Scientist: The site on this target is awkward: greasy and aromatic surface, with tryptophan, proline, isoleucine and valine, lies right beside lysines and bare glycines. A binder has to bury oily side chains there and still answer the positive charge. The target is a nitroreductase domain-containing protein from bacteria, and the starting binder is a 91-residue minibinder that meets it with two helices.

Target sequence: MKFPALTVQEAIEKRRSTKDFSDAPIEEGMLDEILRLTVAAPSSWNLQPWRVVVIESTEDREKLHQACFKQRQVLEAPATLVFAVDHQAWKDDMEAVIEEARSRDAWPESYCDIARKVIPGGQNALDKAGLIREYAIKDAMIAATHAVLAATSMGLKTTFMNGWMEPAVKEVIGAADRNEIAIAVLVCLGNAAEVLPNPGRLPSDHTVFRHRLG

Starting binder sequence: MSRRNRSQFDWNMVSQVEFMGSLMAAQLGKSQDELQDLIDSGDDSDDTLERIAELEAEIEQLEDDLEDIEEFLEEQEEEYEELEDDDDDDR

A model of the two together, with the target as the first chain:
Amino acid sequence: MKFPALTVQEAIEKRRSTKDFSDAPIEEGMLDEILRLTVAAPSSWNLQPWRVVVIESTEDREKLHQACFKQRQVLEAPATLVFAVDHQAWKDDMEAVIEEARSRDAWPESYCDIARKVIPGGQNALDKAGLIREYAIKDAMIAATHAVLAATSMGLKTTFMNGWMEPAVKEVIGAADRNEIAIAVLVCLGNAAEVLPNPGRLPSDHTVFRHRLG
Amino acid sequence: MSRRNRSQFDWNMVSQVEFMGSLMAAQLGKSQDELQDLIDSGDDSDDTLERIAELEAEIEQLEDDLEDIEEFLEEQEEEYEELEDDDDDDR
Repeated sequence: MKFPALTVQEAIEKRRSTKDFSDAPIEEGMLDEILRLTVAAPSSWNLQPWRVVVIESTEDREKLHQACFKQRQVLEAPATLVFAVDHQAWKDDMEAVIEEARSRDAWPESYCDIARKVIPGGQNALDKAGLIREYAIKDAMIAATHAVLAATSMGLKTTFMNGWMEPAVKEVIGAADRNEIAIAVLVCLGNAAEVLPNPGRLPSDHTVFRHRLG
Repeated sequence: MSRRNRSQFDWNMVSQVEFMGSLMAAQLGKSQDELQDLIDSGDDSDDTLERIAELEAEIEQLEDDLEDIEEFLEEQEEEYEELEDDDDDDR
């Protein structure tokens, strides 16, 4: 393993939202390893609708900061990952996804054949129901969680960030006027000197139920 | 050729097809309702006639695809029935 890493459990327990990043740079090669683990995330029909844009330059961080209501972490973190989705990506990607799964013996031929009917049919049905954005965003949030846990496991600090003007973020990443592109979440990555206390969680019986929603 | 035990059959693949089929069936119902409403309206404008033709094509495609989905699900059930039972009951 190129970077020493915590176990999955340790990374989950250690992860904290970090708002005050130091000026220490990210170790060379570490972001690439995080991104490799990010795109290993599962997705509906393995369609991988995420488009992860890495923002690192001073100029682009300044533009993104303006698009995010001037939240300081966007300027201070050396890298921000913009998790966009292309909820129409299946139109170009479907055959490559199916062929990769077939070639690896992951999908039987009959499943590959029916996938060519159910992916377009199902995606078009989601679109007409007004749900296609929601389903694509759910997949991107899984990938973003991969990124945050991978970064935490390697000793980086992270924050999931909301609070953006979507048209402005899309302009920063070169996606202005593309209605198929939505922004799922931003993730700032970097180093920090201090770790804030864990704010805690509700008792498990408040949010975890057996058999019936309580 | 010998197949794996029934407990190894991948019902998740079958369930994913069933789920997408249910979305497509719901869309079929909505398209049929819209088509009926346009026919009942009696509007023969060019825009309405174009929409009717679009709905008729959509309905035909959905009906064909849902038939293929039903056939796939039947084939998966037949394949499952042909697999060897788990021998946990015999052990």

Colleague: Keep in mind that every structure and outcome here is computed; nothing has been tested at the bench. In the starting model, the binder's first helix supplies mostly oily contacts, while its second supplies acids facing the target's Lys117 and Lys128, plus Phe72.

Scientist: The first trial is Met20Leu + Glu58Trp. On the first helix, Met20 touches the target's Trp45, Val118 and Gly122; on the second, Glu58 forms a salt bridge with Lys128. Does this variant bind the target less well than the baseline?

Colleague: Yes, less well, by prediction, so the starting design remains the baseline. The model gives no trustworthy placement for either new side chain. Trp58 cannot supply the negative charge that paired with Lys128, which may contribute, but the two substitutions aren't separated.

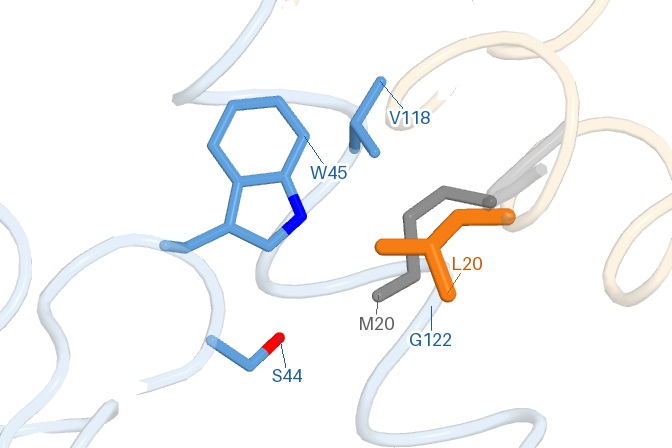
Met20Leu near the target's Ser44, Trp45, Val118 and Gly122, with the old side chain gray, the new one orange and target residues blue. The close-ups each come from a single predicted structure, whose polar contacts are dashed; the text goes by what most predictions agree on, which may be fewer bonds.

Scientist: Next, Gln27Lys + Asp65Glu. Gln27 lies against Lys128, and Asp65 forms a salt bridge with Lys117. Judge the variant: does predicted binding drop?

Colleague: Yes, it drops a long way, and the baseline stays. No reliable pose emerges, so there are no new contacts to read. Glu65 keeps the negative charge on a longer side chain, and Lys27 puts a positive charge near Lys128. Which one matters is unresolved.

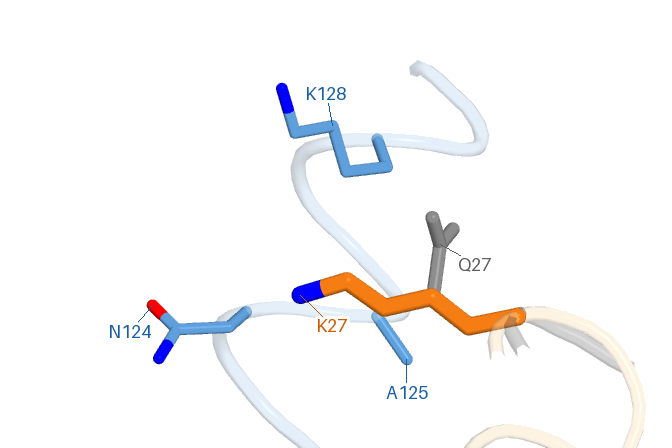
Gln27Lys near the target's Asn124, Ala125 and Lys128.

Scientist: Now a triple on the first helix: Asp10Ile + Met13His + Gln27Arg. Asp10 has no steady target contact, Met13 touches Trp107, Pro108 and Tyr111, and Gln27 again lies against Lys128. Will the target be bound less tightly?

Colleague: No, more tightly, according to the model, and all three substitutions carry forward into a new baseline. His13 keeps only Tyr111, but Phe9 now covers Trp107 and Pro108, and the backbone of Met1 hydrogen-bonds to Asp105. Arg27 stays against Lys128 despite the like charge, while Glu58 loses its salt bridge there. The gain may come from the better-covered Trp107 and Pro108 end, though no single substitution can claim it.

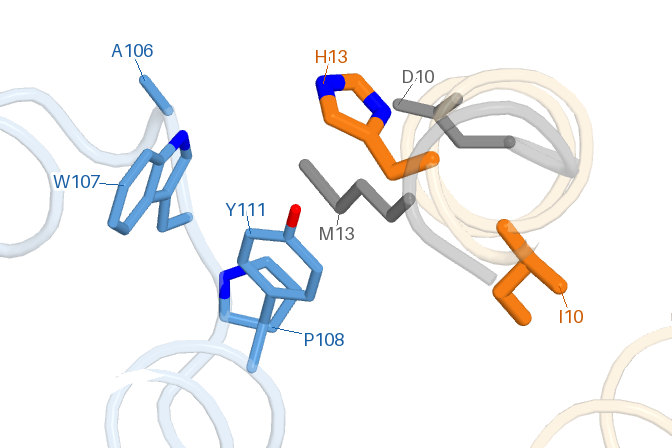
Met13His and Asp10Ile near the target's Ala106, Trp107, Pro108 and Tyr111.

Scientist: On that baseline, Gln16Ile + Met24His + Asp65Tyr. Gln16 touches Trp45, Met24 touches Gly121, and Asp65 pairs with Lys117. Would this hurt how the binder sticks to the target?

Colleague: Yes, it's predicted to hurt badly, so the baseline is unchanged. The new side chains have no dependable positions. One plausible factor is that Tyr65 has no negative charge to offer Lys117, but three substitutions arrive together.

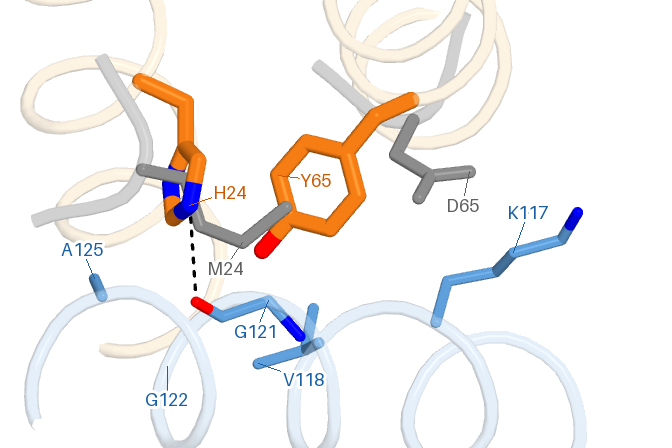
Asp65Tyr and Met24His near the target's Lys117, Val118, Gly121, Gly122 and Ala125.

Scientist: Then Met24Phe + Asp65Tyr + Asp68Glu. Met24 touches Gly121, and both aspartates form salt bridges with Lys117. How does this alter the interaction?

Colleague: The interaction is diminished in the prediction, and the baseline holds. Phe24 reaches Val118 as well as Gly121, but Tyr65 moves to Gly121 and Glu68 only grazes Ile114, leaving Lys117 without either acid. Val17 and Met20 also lose Trp45. Glu58 regains Lys128 and Gln76 hydrogen-bonds to Ser110, evidently too little to compensate. Losing the charge pairing is a likely part of the cost.

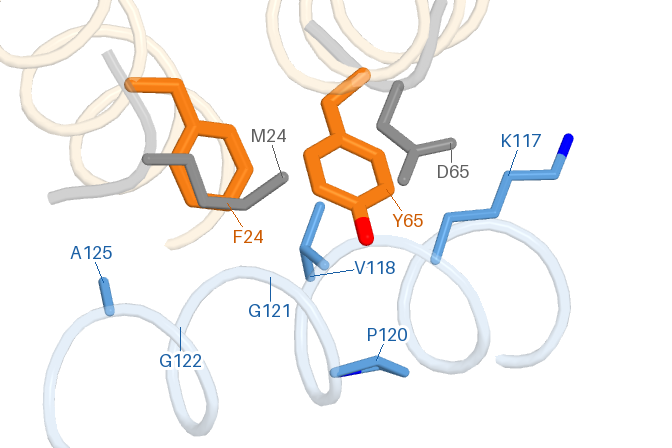
Met24Phe and Asp65Tyr near the target's Lys117, Val118, Pro120, Gly121, Gly122 and Ala125.

Scientist: The second helix alone: Asp68Glu + Ile69Val + Phe72Ile. Asp68 pairs with Lys117, Ile69 touches Ile114 and Val118, and Phe72 covers Ser110, Tyr111 and Ile114. Harmful or helpful?

Colleague: Harmful, apparently, and by a large predicted margin; the baseline stays. The model can't place the new contacts with any certainty. Ile72 is oily but lacks an aromatic ring, which may matter beside Tyr111, though the trial doesn't isolate it.

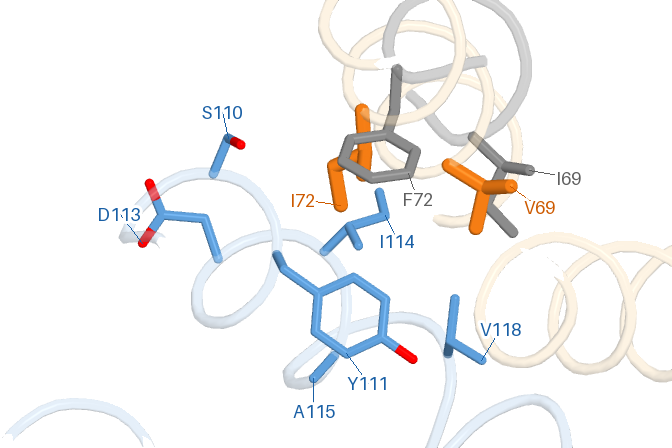
Phe72Ile and Ile69Val, laid onto the earlier design's pose, near the target's Ser110, Tyr111, Asp113, Ile114, Ala115 and Val118.

Scientist: Phe9Tyr + Met24His. Phe9 covers Trp107, Pro108 and Tyr111, and Met24 sits on Gly121. Does the variant bind less well than the baseline?

Colleague: Yes, far less well in the prediction, so nothing carries forward. Again the pose is too uncertain to show why. Both substitutions add polarity where the old side chains were oily, a possible but unproven cause.

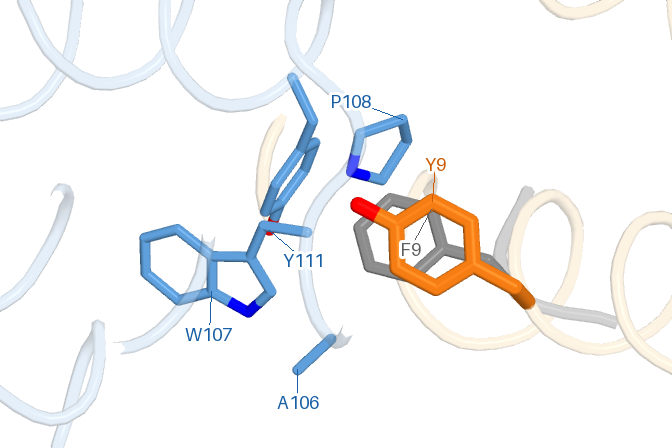
Phe9Tyr near the target's Ala106, Trp107, Pro108 and Tyr111.

Scientist: Gln16His + Phe72Asn. Gln16 touches Trp45; Phe72 covers Ser110, Tyr111 and Ile114. Does predicted binding drop?

Colleague: Yes, it drops, and the baseline remains. His16 keeps Trp45 and adds a hydrogen bond to Tyr111, but Asn72 retains only Ile114. The small, polar Asn72 probably gives up more contact than His16 adds.

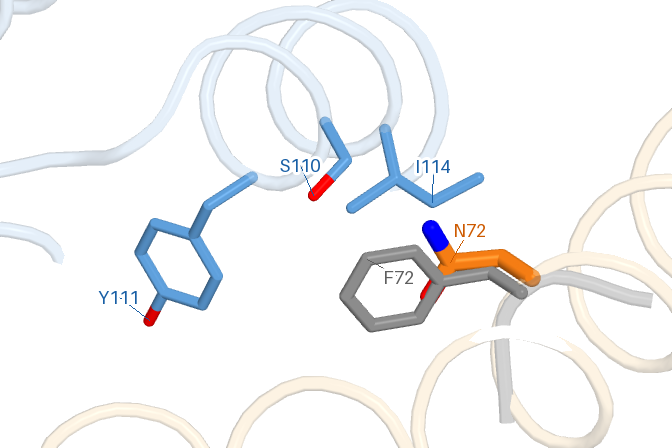
Phe72Asn near the target's Ser110, Tyr111 and Ile114.

Scientist: The same two positions with Gln16Asn + Phe72Tyr, replacing the same contacts. Will the target be bound less tightly?

Colleague: No, more tightly, the model says, and both substitutions join the baseline. Asn16 keeps Trp45 and hydrogen-bonds to Tyr111. Tyr72 keeps all three of Phe72's contacts, and Arg27 gains Ala125. Adding a polar contact while keeping the aromatic one is a reasonable explanation, with the credit shared.

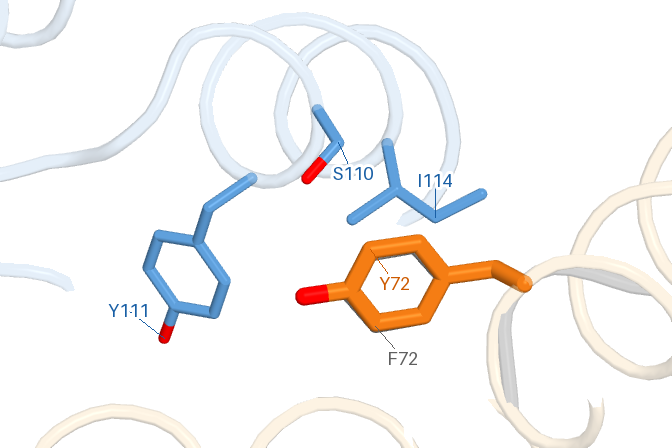
Phe72Tyr near the target's Ser110, Tyr111 and Ile114.

Scientist: From there, Met20Lys + Asp68Glu + Tyr72Asp. Met20 touches Trp45, Val118 and Gly122, Asp68 pairs with Lys117, and Tyr72 covers Ser110, Tyr111 and Ile114. Would that hurt?

Colleague: Yes, it's predicted to hurt severely; the baseline stands. No trusted pose survives. Lys20 and Asp72 both put charge where uncharged side chains met largely oily surface, a likely problem, though their shares can't be divided.

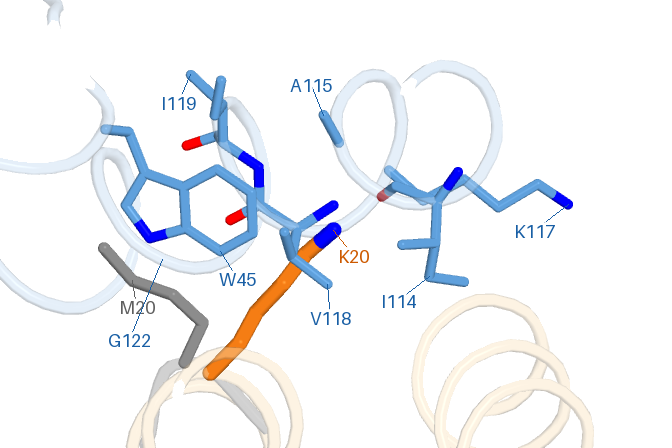
Met20Lys, laid onto the earlier design's pose, near the target's Trp45, Ile114, Ala115, Lys117, Val118, Ile119 and Gly122.

Scientist: Leu62Thr + Ile69Val, both on the second helix. Leu62 has no steady target contact; Ile69 touches Ile114 and Val118. How is the interaction altered?

Colleague: It's left essentially unaltered, by prediction, and the baseline is kept. Val69 holds Ile114 but drops Val118, while Met24 picks up Val118 and Met20 picks up Ile119. That oily exchange may balance the smaller side chain.

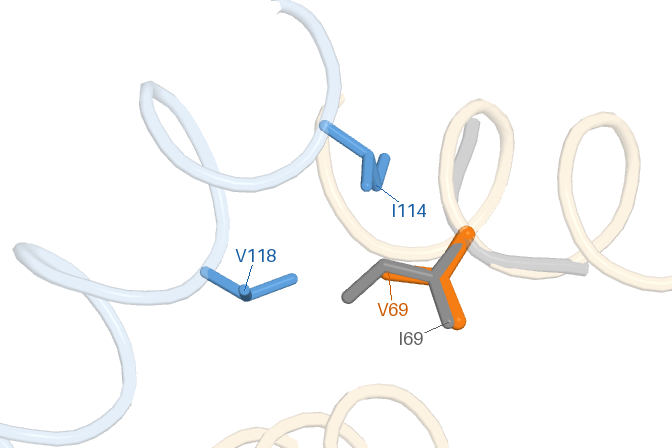
Ile69Val near the target's Ile114 and Val118.

Scientist: Met1Gln + Tyr72Asn. Met1 touches Pro108 and hydrogen-bonds to Asp105 through its backbone; Tyr72 covers Ser110, Tyr111 and Ile114. Harmful or helpful?

Colleague: Harmful, apparently, with a large predicted loss, so the baseline stays. The new contacts can't be read reliably. Losing the aromatic ring at 72 is a likely contributor, but Gln1 may matter too.

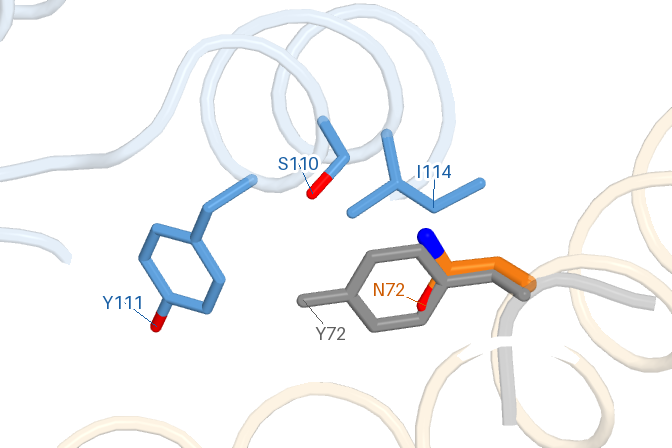
Tyr72Asn near the target's Ser110, Tyr111 and Ile114.

Scientist: Met1Ser + Tyr72Phe, replacing those same contacts. Does it bind less well than the baseline?

Colleague: Yes, much less well in the model; neither substitution is kept. Ser1 has no steady contact, and Phe72 loses Tyr111. Asn16's hydrogen bond to Tyr111 goes too, as does Val17's contact there, while Ile10 gains Pro108. Small Ser1 probably can't replace Met1's oily reach, but the cost of Phe72 isn't separable.

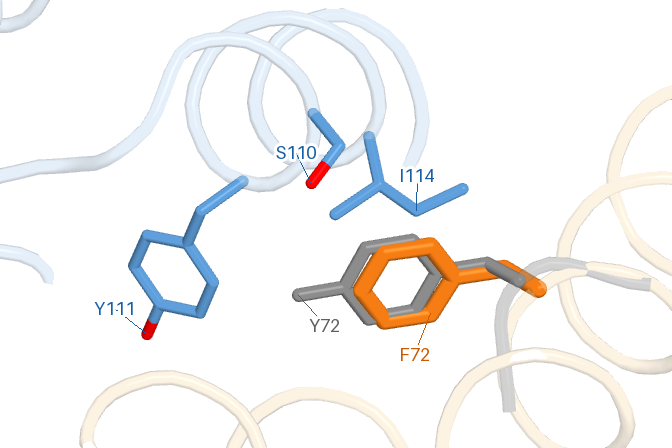
Tyr72Phe near the target's Ser110, Tyr111 and Ile114.

Scientist: His13Met + Tyr72Phe. His13 touches Tyr111, and Tyr72 has its usual three partners. Does predicted binding drop?

Colleague: Yes, steeply, and the baseline holds. Met13 gains Pro108, and Phe72 keeps all three partners, but Arg6 loses Pro108 and Phe9 loses Tyr111. Those modest losses don't fully explain so large a drop.

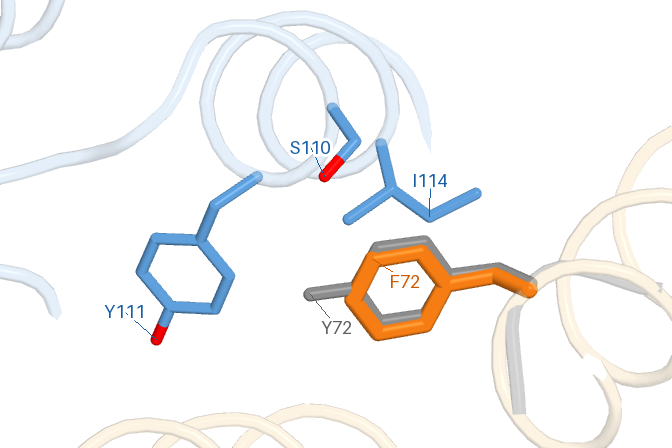
Tyr72Phe, in the variant that also carries His13Met, near the target's Ser110, Tyr111 and Ile114.

Scientist: Arg6Leu + Gln76Met. Arg6 touches Pro108, and Gln76 only brushes Ser110. Will the target be bound less tightly?

Colleague: No, about equally tightly, as modelled, and the baseline stays as it is. Leu6 still meets Pro108, and Met76 still just brushes Ser110. Contact with Pro108 apparently doesn't need Arg6's charge.

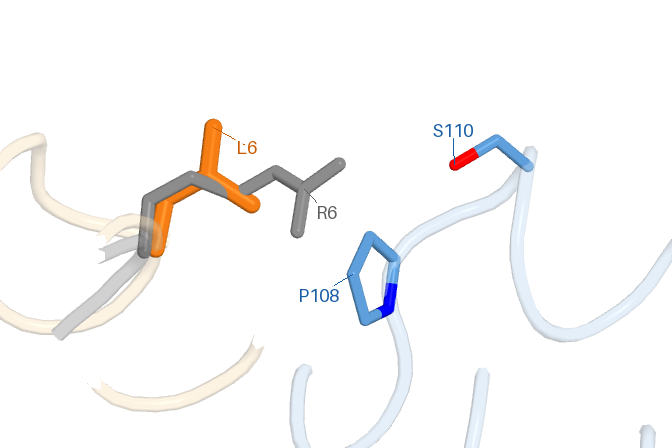
Arg6Leu near the target's Pro108 and Ser110.

Scientist: Asn5Gly + Ile69Val + Tyr72Trp. Asn5 has no steady contact, Ile69 touches Ile114 and Val118, and Tyr72 covers Ser110, Tyr111 and Ile114. Would this hurt?

Colleague: No, likely no real effect, so the baseline is retained. Trp72 keeps Tyr111 and Ile114 and hydrogen-bonds to Ser110, including its backbone. Val69 makes only fleeting contacts, while Met20 gains Ile119 and Met24 gains Val118. Trp72 is also aromatic with a polar group, which may be why it is tolerated.

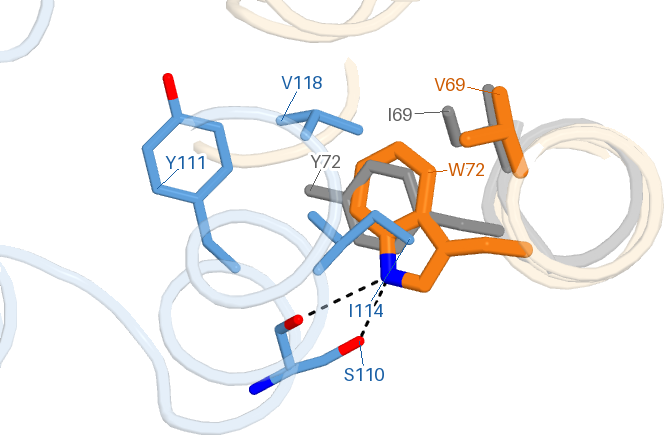
Tyr72Trp and Ile69Val near the target's Ser110, Tyr111, Ile114 and Val118.

Scientist: Asp68Gly + Gln76Leu. Asp68 touches Lys117 and forms a salt bridge with it; Gln76 brushes Ser110. How does the interaction change?

Colleague: It's greatly diminished, by prediction, and the baseline is unchanged. Gly68 merely skims Ile114, and Leu76 has no steady contact. Asn16's hydrogen bond to Tyr111 and Arg27's contact with Ala125 also vanish. Gly68 has no charged side chain for Lys117, a likely part of the loss.

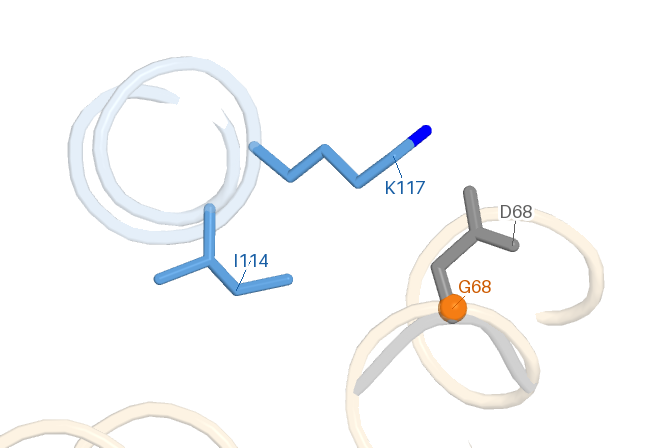
Asp68Gly near the target's Ile114 and Lys117.

Scientist: Gly21Ala + Ile69Val. Gly21, on the first helix, has no steady target contact; Ile69 touches Ile114 and Val118. Harmful or helpful?

Colleague: Helpful, apparently: the model predicts better binding, and both substitutions enter the baseline. Val69 keeps Ile114, Met20 gains Ile119, Leu23 gains Gly122 and Met24 gains Val118. Ala21 makes no steady contact itself, but alanine generally favors a helix more than glycine does, so it may steady the first helix. That remains an inference.

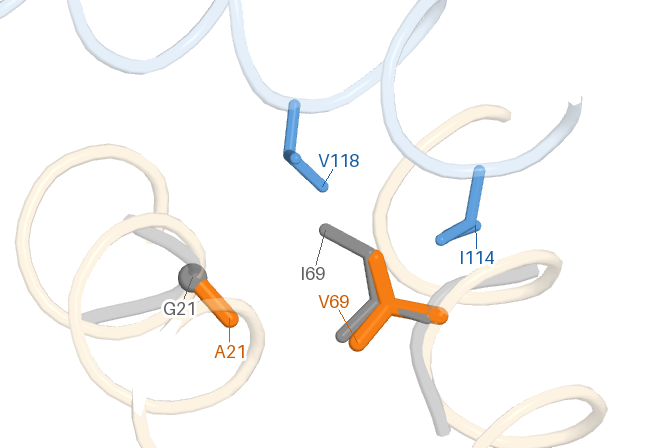
Ile69Val and Gly21Ala near the target's Ile114 and Val118.

Scientist: Which design finishes as the overall best?

Colleague: This last one, predicted to bind far better than the starting design.

Final binder sequence: MSRRNRSQFIWNHVSNVEFMASLMAARLGKSQDELQDLIDSGDDSDDTLERIAELEAEIEQLEDDLEDVEEYLEEQEEEYEELEDDDDDDR

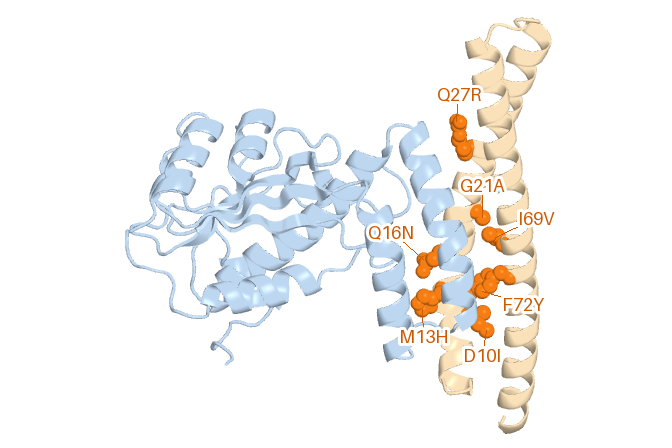
The whole final complex, with the target pale blue, the binder pale orange and the side chains that differ from the start shown as orange spheres.

Scientist: So what does this target want from a binder?

Colleague: The predictions favor an oily first helix: Phe9 over Trp107 and Pro108, and Met20 and Met24 along Trp45, Val118 and the glycines. No replacement tried at those three positions improves the prediction, though each came with other changes. Position 16 suits a small polar side chain, with Asn16 meeting both Trp45 and Tyr111; His16 makes the same contacts, but only in a losing pair.

On the second helix, keep Asp65 and Asp68 facing Lys117; every variant that changes either one is predicted to do worse, even with glutamate. Position 72 wants an aromatic side chain, preferably with a polar group: Tyr72 leads and Trp72 roughly matches it, while both returns to Phe72 came with another change and a large predicted loss. Position 69 accepts valine or isoleucine. Met1 looks worth keeping, though both its replacements came with changes at 72. Avoid charge at 20 or 72, and avoid small polar residues at 72.